The target is an acetyltransferase from Nocardiaceae.

Target sequence: MTGQVTTDSTFTAVSGTRSGSVTVRSTEHGLPIAVAIDDREMRYGGTVLAATILQQCERASATARAQRRTVLAEDGVPAEVLDRLGLPTSARVAAAANEDLAEDVAPASWLRPV

Starting minibinder: SELEEIAETYKRFIKILQENGANAEDIIEIVNALVKYHFRSPDSREEEEEVREMLEEEFEEVAEEDAKKKKAKKKKQ

The two are predicted to dock like this:
Amino acid sequence: MTGQVTTDSTFTAVSGTRSGSVTVRSTEHGLPIAVAIDDREMRYGGTVLAATILQQCERASATARAQRRTVLAEDGVPAEVLDRLGLPTSARVAAAANEDLAEDVAPASWLRPV
Amino acid sequence: SELEEIAETYKRFIKILQENGANAEDIIEIVNALVKYHFRSPDSREEEEEVREMLEEEFEEVAEEDAKKKKAKKKKQ
């Protein structure tokens, strides 16, 4: 007798904009199964909103795939196989989030030539 | 079917966008972009088309609702 296994394609994750204006729960494949949108985000028009939602879905799906990678690694799947499956590490997902933060930061005068 | 469940998820998302005040052009643009991302693999072309076909009636209903809102605004003179 075996219990029900959740690893059969039910990984999801949440991602949101820094301001909290858009928050998405997505499957590993980017399907938005839950969305919260701040009224202010609706003012920018559909093209800006679509790009924002797509970005959050992409980040949430990467996070969900990293969860699957973690489970498979704990079951003994070698990293080479996980890489071939296209599953990112949690560190890679975190590094991608840091790059998004750096891109949002305006250049600051504190950077000085020596 | 799995494709029908995916389409139903997008239909719920369309209603959420309408409730938040998005117009039909914005809704269609957003949902089309999300469908394209979901089926981004070249092996998924047929699945993408099938889901797009399942959403056509919903997109038409959204466009009709927008047209009604525009006519209702002009009715008050």
């Amino acid at each position: 007798m075996t219990g029900q296994v959740t690893t059969d394609s039910t990984f999801t994750a949440v991602s949101g904009t820094r301001s909290g204006s858009v928050t998405v729960r997505s499957t590993e494949h980017g399907l938005p199964i839950a969305v919260a949108i701040d009224d202010r985000e609706m003012r920018y028009g559909g093209t800006v909103l679509a790009a924002t939602i797509l970005q959050q879905c992409e980040r949430a799906s990467a996070t969900a795939r990293a969860q699957r990678r973690t489970v498979l690694a704990e079951d003994g799947v070698p990293a080479e196989v996980l890489d071939r499956l296209g599953l990112p590490t949690s560190a890679r997902v975190a590094a991608a989030a840091n790059e998004d933060l750096a891109e949002d930061v305006a250049p600051a005068s504190w950077l000085r030539p020596v | 079917s799995e494709l029908e469940e995916i389409a139903e998820t997008y239909k719920r998302f369309i209603k959420i966008l309408q409730e938040n005040g998005a117009n039909a052009e914005d809704i269609i643009e957003i949902v089309n972009a999300l469908v394209k991302y979901h089926f981004r693999s070249p092996d998924s072309r047929e699945e993408e088309e099938e889901v797009r076909e399942m959403l056509e009636e919903e997109f038409e209903e959204v466009a009709e609702e927008d047209a009604k809102k525009k006519k209702a605004k002009k009715k008050k003179q």

All structures and binding effects described here are computed, and none is measured.

The first candidate carries L17G, in the binder's first helix, where Leu17 only grazes target Ile37 and Met42. It underperforms the starting design in silico, so that design remains the template, the best so far and the basis for further mutation. No reliable pose emerges. Glycine may weaken the helix and remove nonpolar bulk that supports the interface.

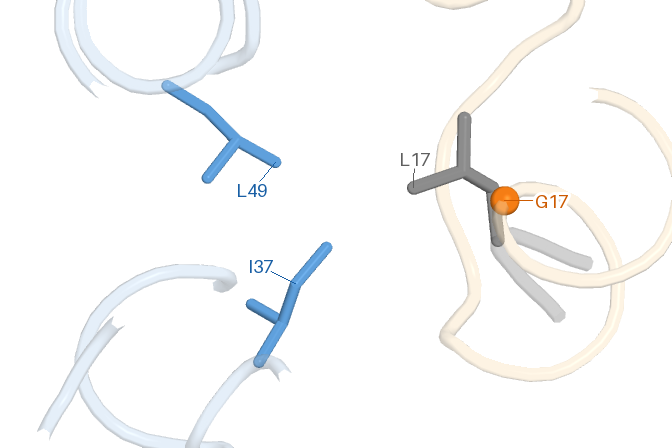
L17G beside target Ile37 and Leu49, with the old side chain in gray, the new residue in orange and target residues in blue. Here and below, any dashes link polar atoms that lie close in one sampled model; some don't hold up in repeat predictions, and the text doesn't count them.

Y10F/A22V alters binder Tyr10, which rests on target Leu31 and Pro32, and Ala22, a loop residue that brushes target Met42. The pair performs on a par with the template and is not kept. Phe10 retains the same partners, while Val22 makes only glancing contact with target Met42 and Leu49.

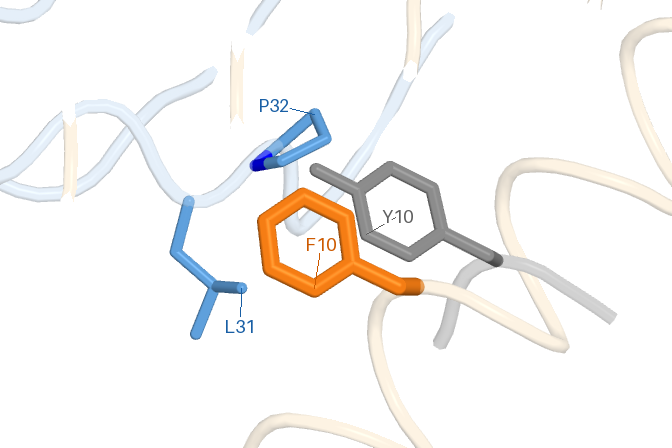
Y10F beside target Leu31 and Pro32.

In the second helix, D26S shortens an aspartate that lies against target Gly46 and hydrogen-bonds to its backbone. Predicted performance is essentially unchanged, and the template stands. Ser26 scarcely reaches that glycine, suggesting that the bond contributes little.

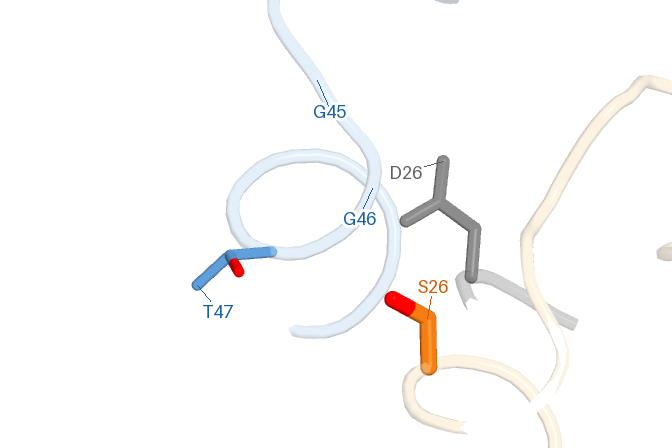
D26S near target Gly45, Gly46 and Thr47.

I6R/L17F replaces binder Ile6, which sits against target Leu31, and binder Leu17, at the fringe of target Ile37 and Met42. This candidate underperforms in silico and cannot be placed with confidence. Either a charge beside a nonpolar residue or an oversized ring could be responsible.

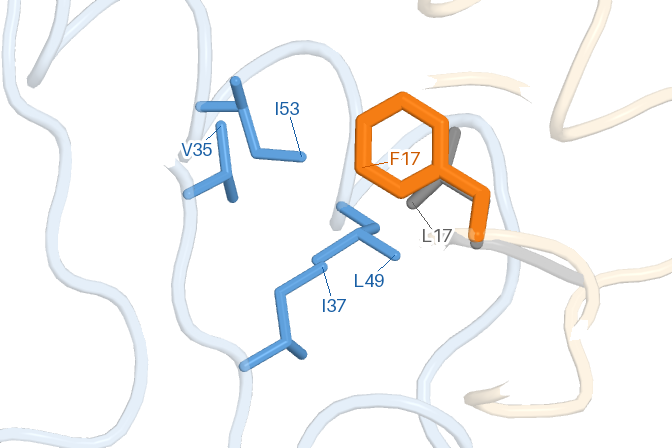
L17F among target Val35, Ile37, Leu49 and Ile53.

Y10F alone removes the hydroxyl from the binder ring that covers target Leu31 and Pro32. The result is level with the template, which is retained. Both contacts survive, and binder His38 gains a hydrogen bond to the backbone of target His29. The hydroxyl appears dispensable in this setting.

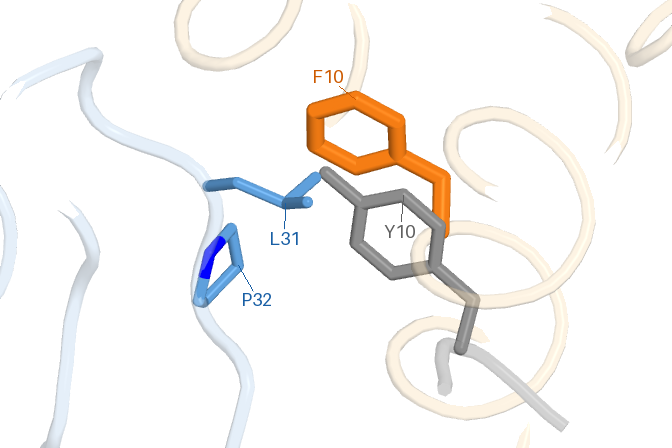
Y10F with target Leu31 and Pro32.

A22M/R40Y changes two binder loop residues: Ala22, just within reach of target Met42, and Arg40, close to the like charge of target Arg65. The candidate ties with the template and is set aside. Met22 meets target Leu49, binder Ile30 gains target Ile53, and Tyr40 finds no stable partner. Added packing and relief of a possible repulsion bring no evident net gain.

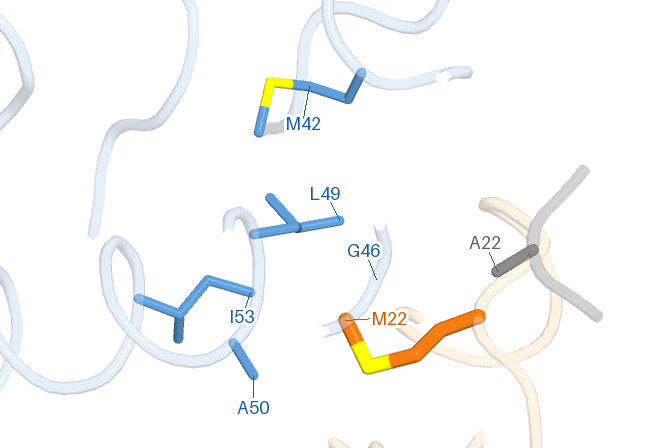
A22M near target Met42, Leu49 and Ile53.

R40K exchanges the binder arginine near target Arg65 for lysine. Computation finds little difference, so Arg40 stays. Binder Ile30 again picks up target Ile53, but the two positive charges remain neighbors, as expected of so conservative a mutation.

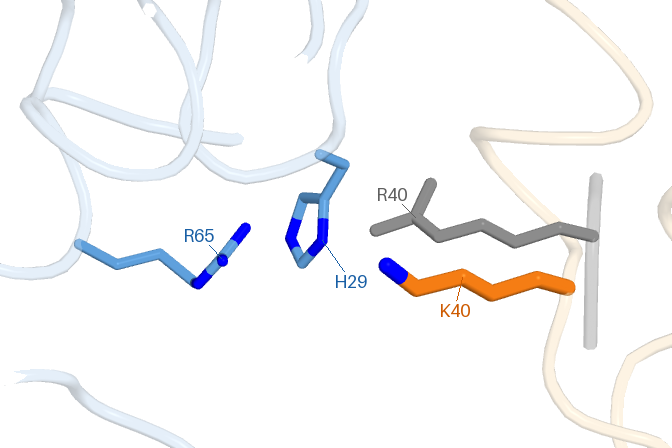
R40K near target His29 and Arg65.

L17E/Y37R places a charge in each of the binder's first two helices. In the template, binder Leu17 lightly touches target Ile37 and Met42, while binder Tyr37 rests on target Gly30, Leu54 and Glu58 and hydrogen-bonds to target Ser61. The pair underperforms the template in silico and yields no trustworthy pose. Glutamate may be ill suited to the nonpolar surroundings of position 17, and arginine may not replace the packing of the tyrosine ring, but neither effect is isolated here.

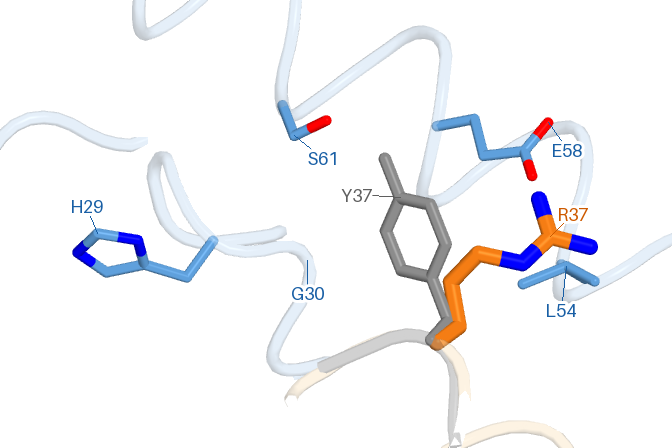
Y37R near target Gly30, Leu54, Glu58 and Ser61, with the candidate laid onto the template's pose.

A22V alone enlarges the loop alanine that skims target Met42. It outperforms the template in silico by a wide margin and becomes the new template. Val22 now nestles against the methionine. Binder Asn20 gains a hydrogen bond to the backbone of target Ile37, and binder Ile30 reaches target Ile53. Binder Tyr37 trades target Gly30 and Ser61 for a hydrogen bond to Glu58, while binder Thr9 leaves target Ile33. A compact branched side chain plausibly fills a gap and reseats the helices. The contacts do not explain why the benefit is absent alongside Y10F.

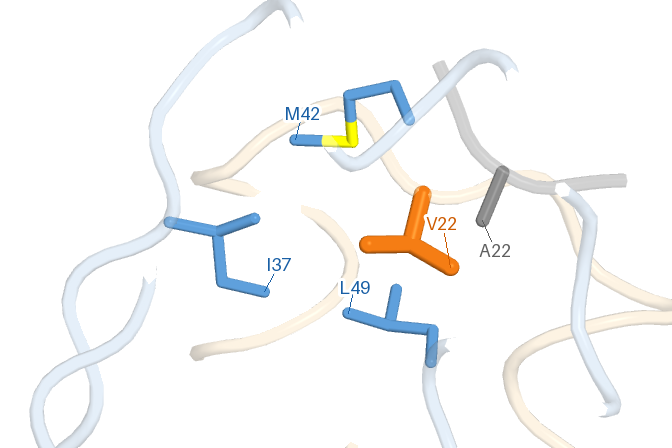
A22V among target Ile37, Met42 and Leu49.

I16L/Y37H alters binder Ile16, which lightly touches the target strand from Ile33 to Val35, and binder Tyr37, which lies on target Leu54 and Glu58 and hydrogen-bonds to the latter. The candidate outperforms the template in silico, and both mutations are carried forward with A22V. Leu16 and His37 keep their predecessors' contacts, and binder Asn20 adds packing against target Ala36. The smaller ring may suit the glutamate better, but neither mutation can be credited separately.

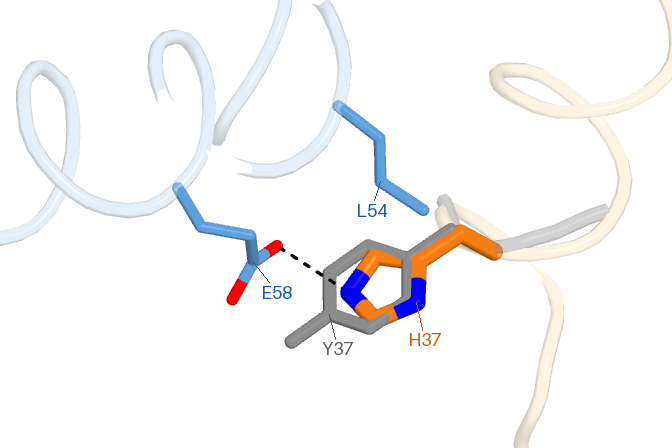
Y37H against target Leu54 and Glu58.

F13N/E29Y replaces binder Phe13, seated among target Pro32, Val35 and Ile53, and binder Glu29, which contacts target Gly46 and hydrogen-bonds to Thr47. In silico, the pair underperforms severely. Asn13 retains only the proline, bonding to its backbone, and Tyr29 shifts to target Ala50. Lost nonpolar burial and the glutamate's lost hydrogen bonds may both contribute.

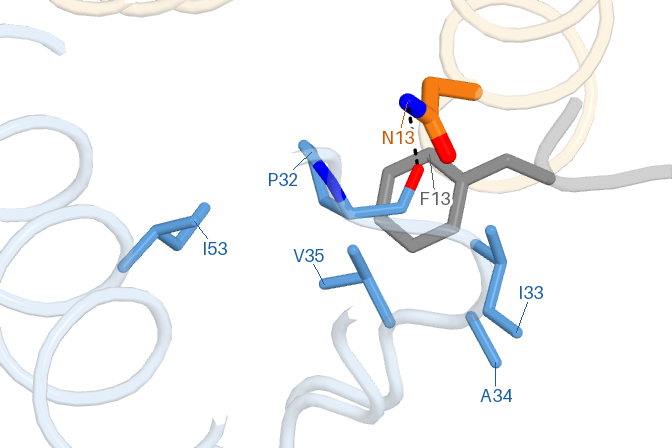
F13N near target Pro32, Val35 and Ile53.

L17I/N20G changes binder Leu17, now loosely adjoining target Val35, Ile37 and Ile53, and binder Asn20, which hydrogen-bonds to the target backbone at Val35 and Ile37. This candidate greatly underperforms the template in silico. Ile17 settles against target Val35, but Gly20 merely brushes target Met42. Losing the amide that grips the strand is a likely cause, although both new residues are also less favorable in a helix.

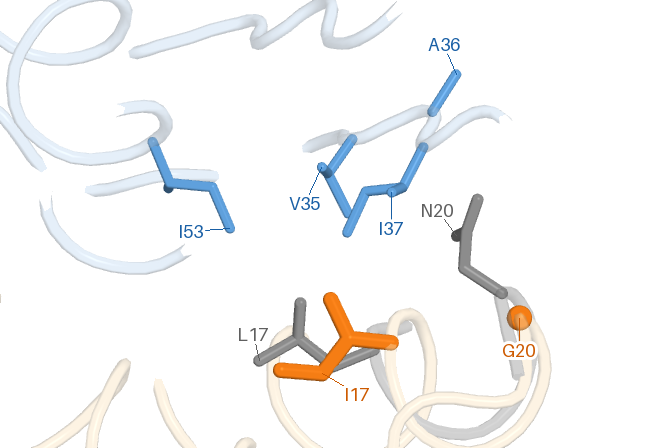
L17I/N20G beside target Val35, Ala36, Ile37 and Ile53.

F13S/V22W changes two nonpolar binder residues, Phe13 on target Pro32, Val35 and Ile53, and Val22 on target Met42 and Leu49. It underperforms heavily in silico, and no dependable pose is found. Serine probably leaves a cavity and tryptophan may crowd the loop, but their effects cannot be separated.

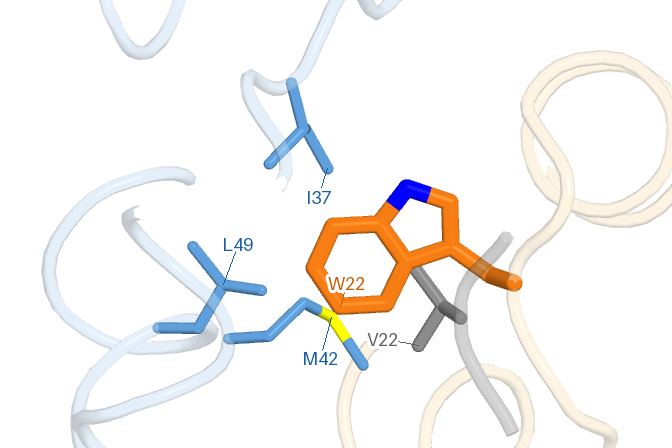
V22W near target Ile37, Met42 and Leu49.

F13W puts a larger ring where binder Phe13 meets target Pro32, Val35 and Ile53. The template far outperforms it in silico. Trp13 keeps those partners and adds target Val24 and Cys57, yet binder Ile6 and Tyr10 lose their hold on the target's Leu31–Pro32 loop, which binder Thr9 and Arg12 engage instead. The indole seems to fit only by displacing the first helix, so extra local contact comes at the expense of the wider interface.

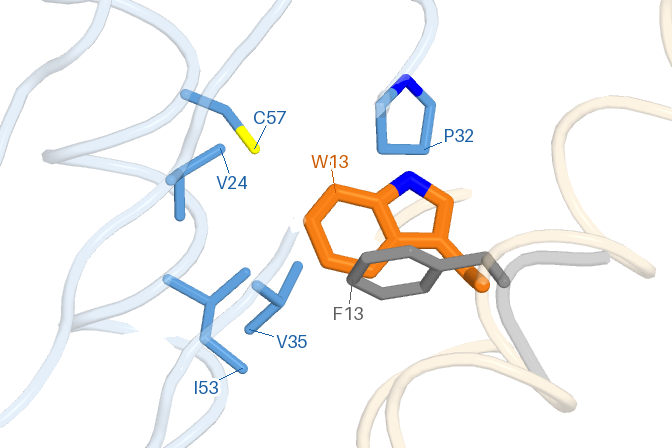
F13W among target Val24, Pro32, Val35, Ile53 and Cys57, with the old binder laid onto the new pose.

N20Q lengthens the binder amide that bonds to the backbone of target Val35 and Ile37. The computed outcome is about even, and Asn20 stays. Gln20 preserves the bond to target Ile37 and lies against Val35 and Ala36, while binder Leu17 closes on target Val35. That packing may offset the missing hydrogen bond.

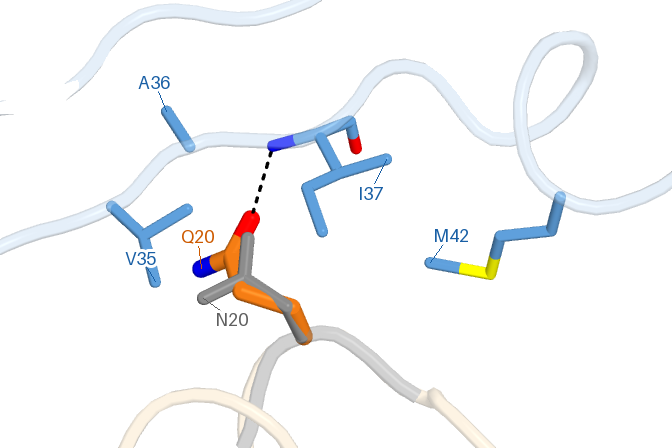
N20Q beside target Val35, Ala36, Ile37 and Met42.

Y10F/F13D mutates binder Tyr10, over target Leu31 and Pro32, together with Phe13, against target Pro32, Val35 and Ile53. By a large margin, the candidate underperforms in silico. Phe10 keeps only the leucine and Asp13 only the proline, and binder Ile30 exchanges target Ile53 for Gly46. Since Y10F alone is neutral on the starting template, the likelier cause is a carboxylate in a hydrophobic site.

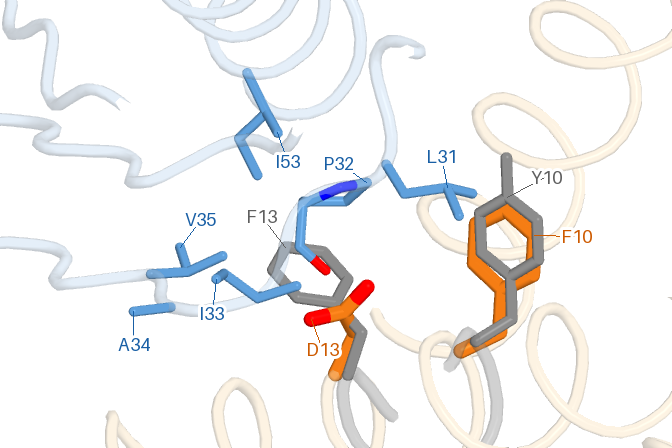
Y10F/F13D near target Leu31, Pro32, Val35 and Ile53.

H38F replaces the second-helix histidine that leans on target Leu31. It roughly matches the template and is not adopted. Phe38 holds the leucine and adds target Gly30, suggesting that either ring can serve here.

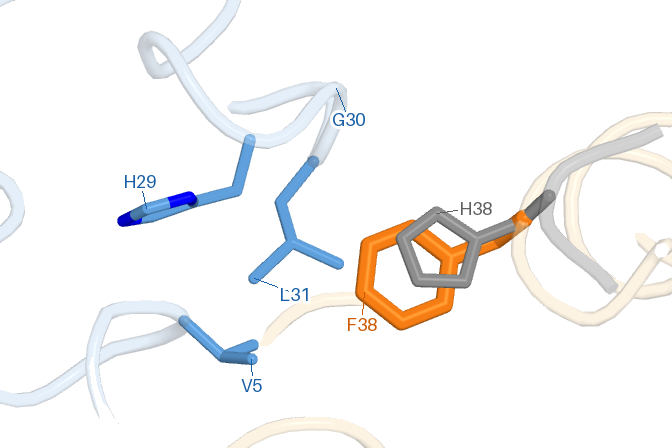
H38F near target Val5, His29, Gly30 and Leu31.

Y10F/H38F removes the polar groups from two binder rings that share target Leu31, with Tyr10 also touching target Pro32. The combination underperforms in silico. Phe10 keeps its partners, Phe38 spans target His29 to Leu31, and binder Thr9 joins them on the leucine, so the contacts offer no clear explanation. Mutations tolerated separately need not be tolerated together.

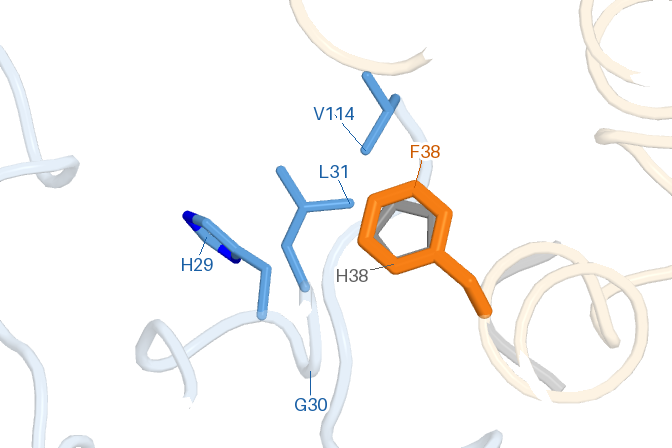
H38F near target His29, Gly30, Leu31 and Val114, with the old binder laid onto the new pose.

The best design is I16L/A22V/Y37H, which far outperforms the starting minibinder in silico and has a confidently predicted interface.

Its sequence: SELEEIAETYKRFIKLLQENGVNAEDIIEIVNALVKHHFRSPDSREEEEEVREMLEEEFEEVAEEDAKKKKAKKKKQ

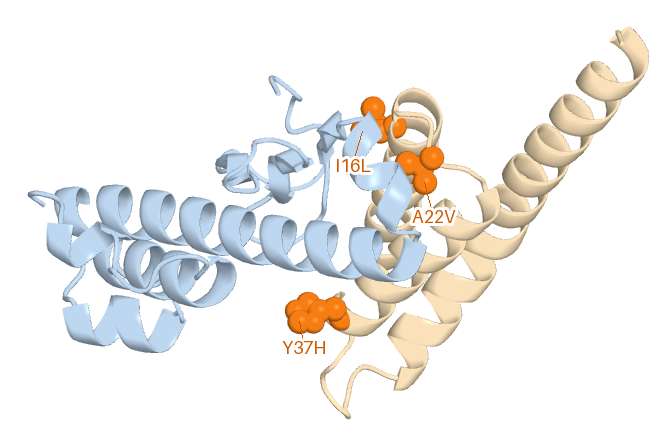
The final complex, with the target in pale blue, the binder in pale orange and the side chains of I16L/A22V/Y37H as orange spheres.

The predictions favor a binder that covers this target's nonpolar surface with closely sized side chains. Binder position 13 calls for phenylalanine against target Pro32, Val35 and Ile53, and position 22 for a compact hydrophobe, valine, against target Met42 and Leu49. Binder Ile30 and Leu34, never varied, cover the target helix around Ile53, while binder Ile6, Tyr10 and His38 gather around target Leu31.

Among polar contacts, the predictions favor an amide at binder position 20 to bond with the backbone of the target strand. Binder Glu29 bonds to target Thr47, and binder His37, favored in company with Leu16, bonds to target Glu58. Binder positions 26 and 40 appear tolerant. The changes to avoid are tryptophan at 13, glycine at 17 and phenylalanine at both 10 and 38. On the less direct evidence of paired mutations, the predictions also disfavor small polar or charged residues at 13 and loss of the amide at 20.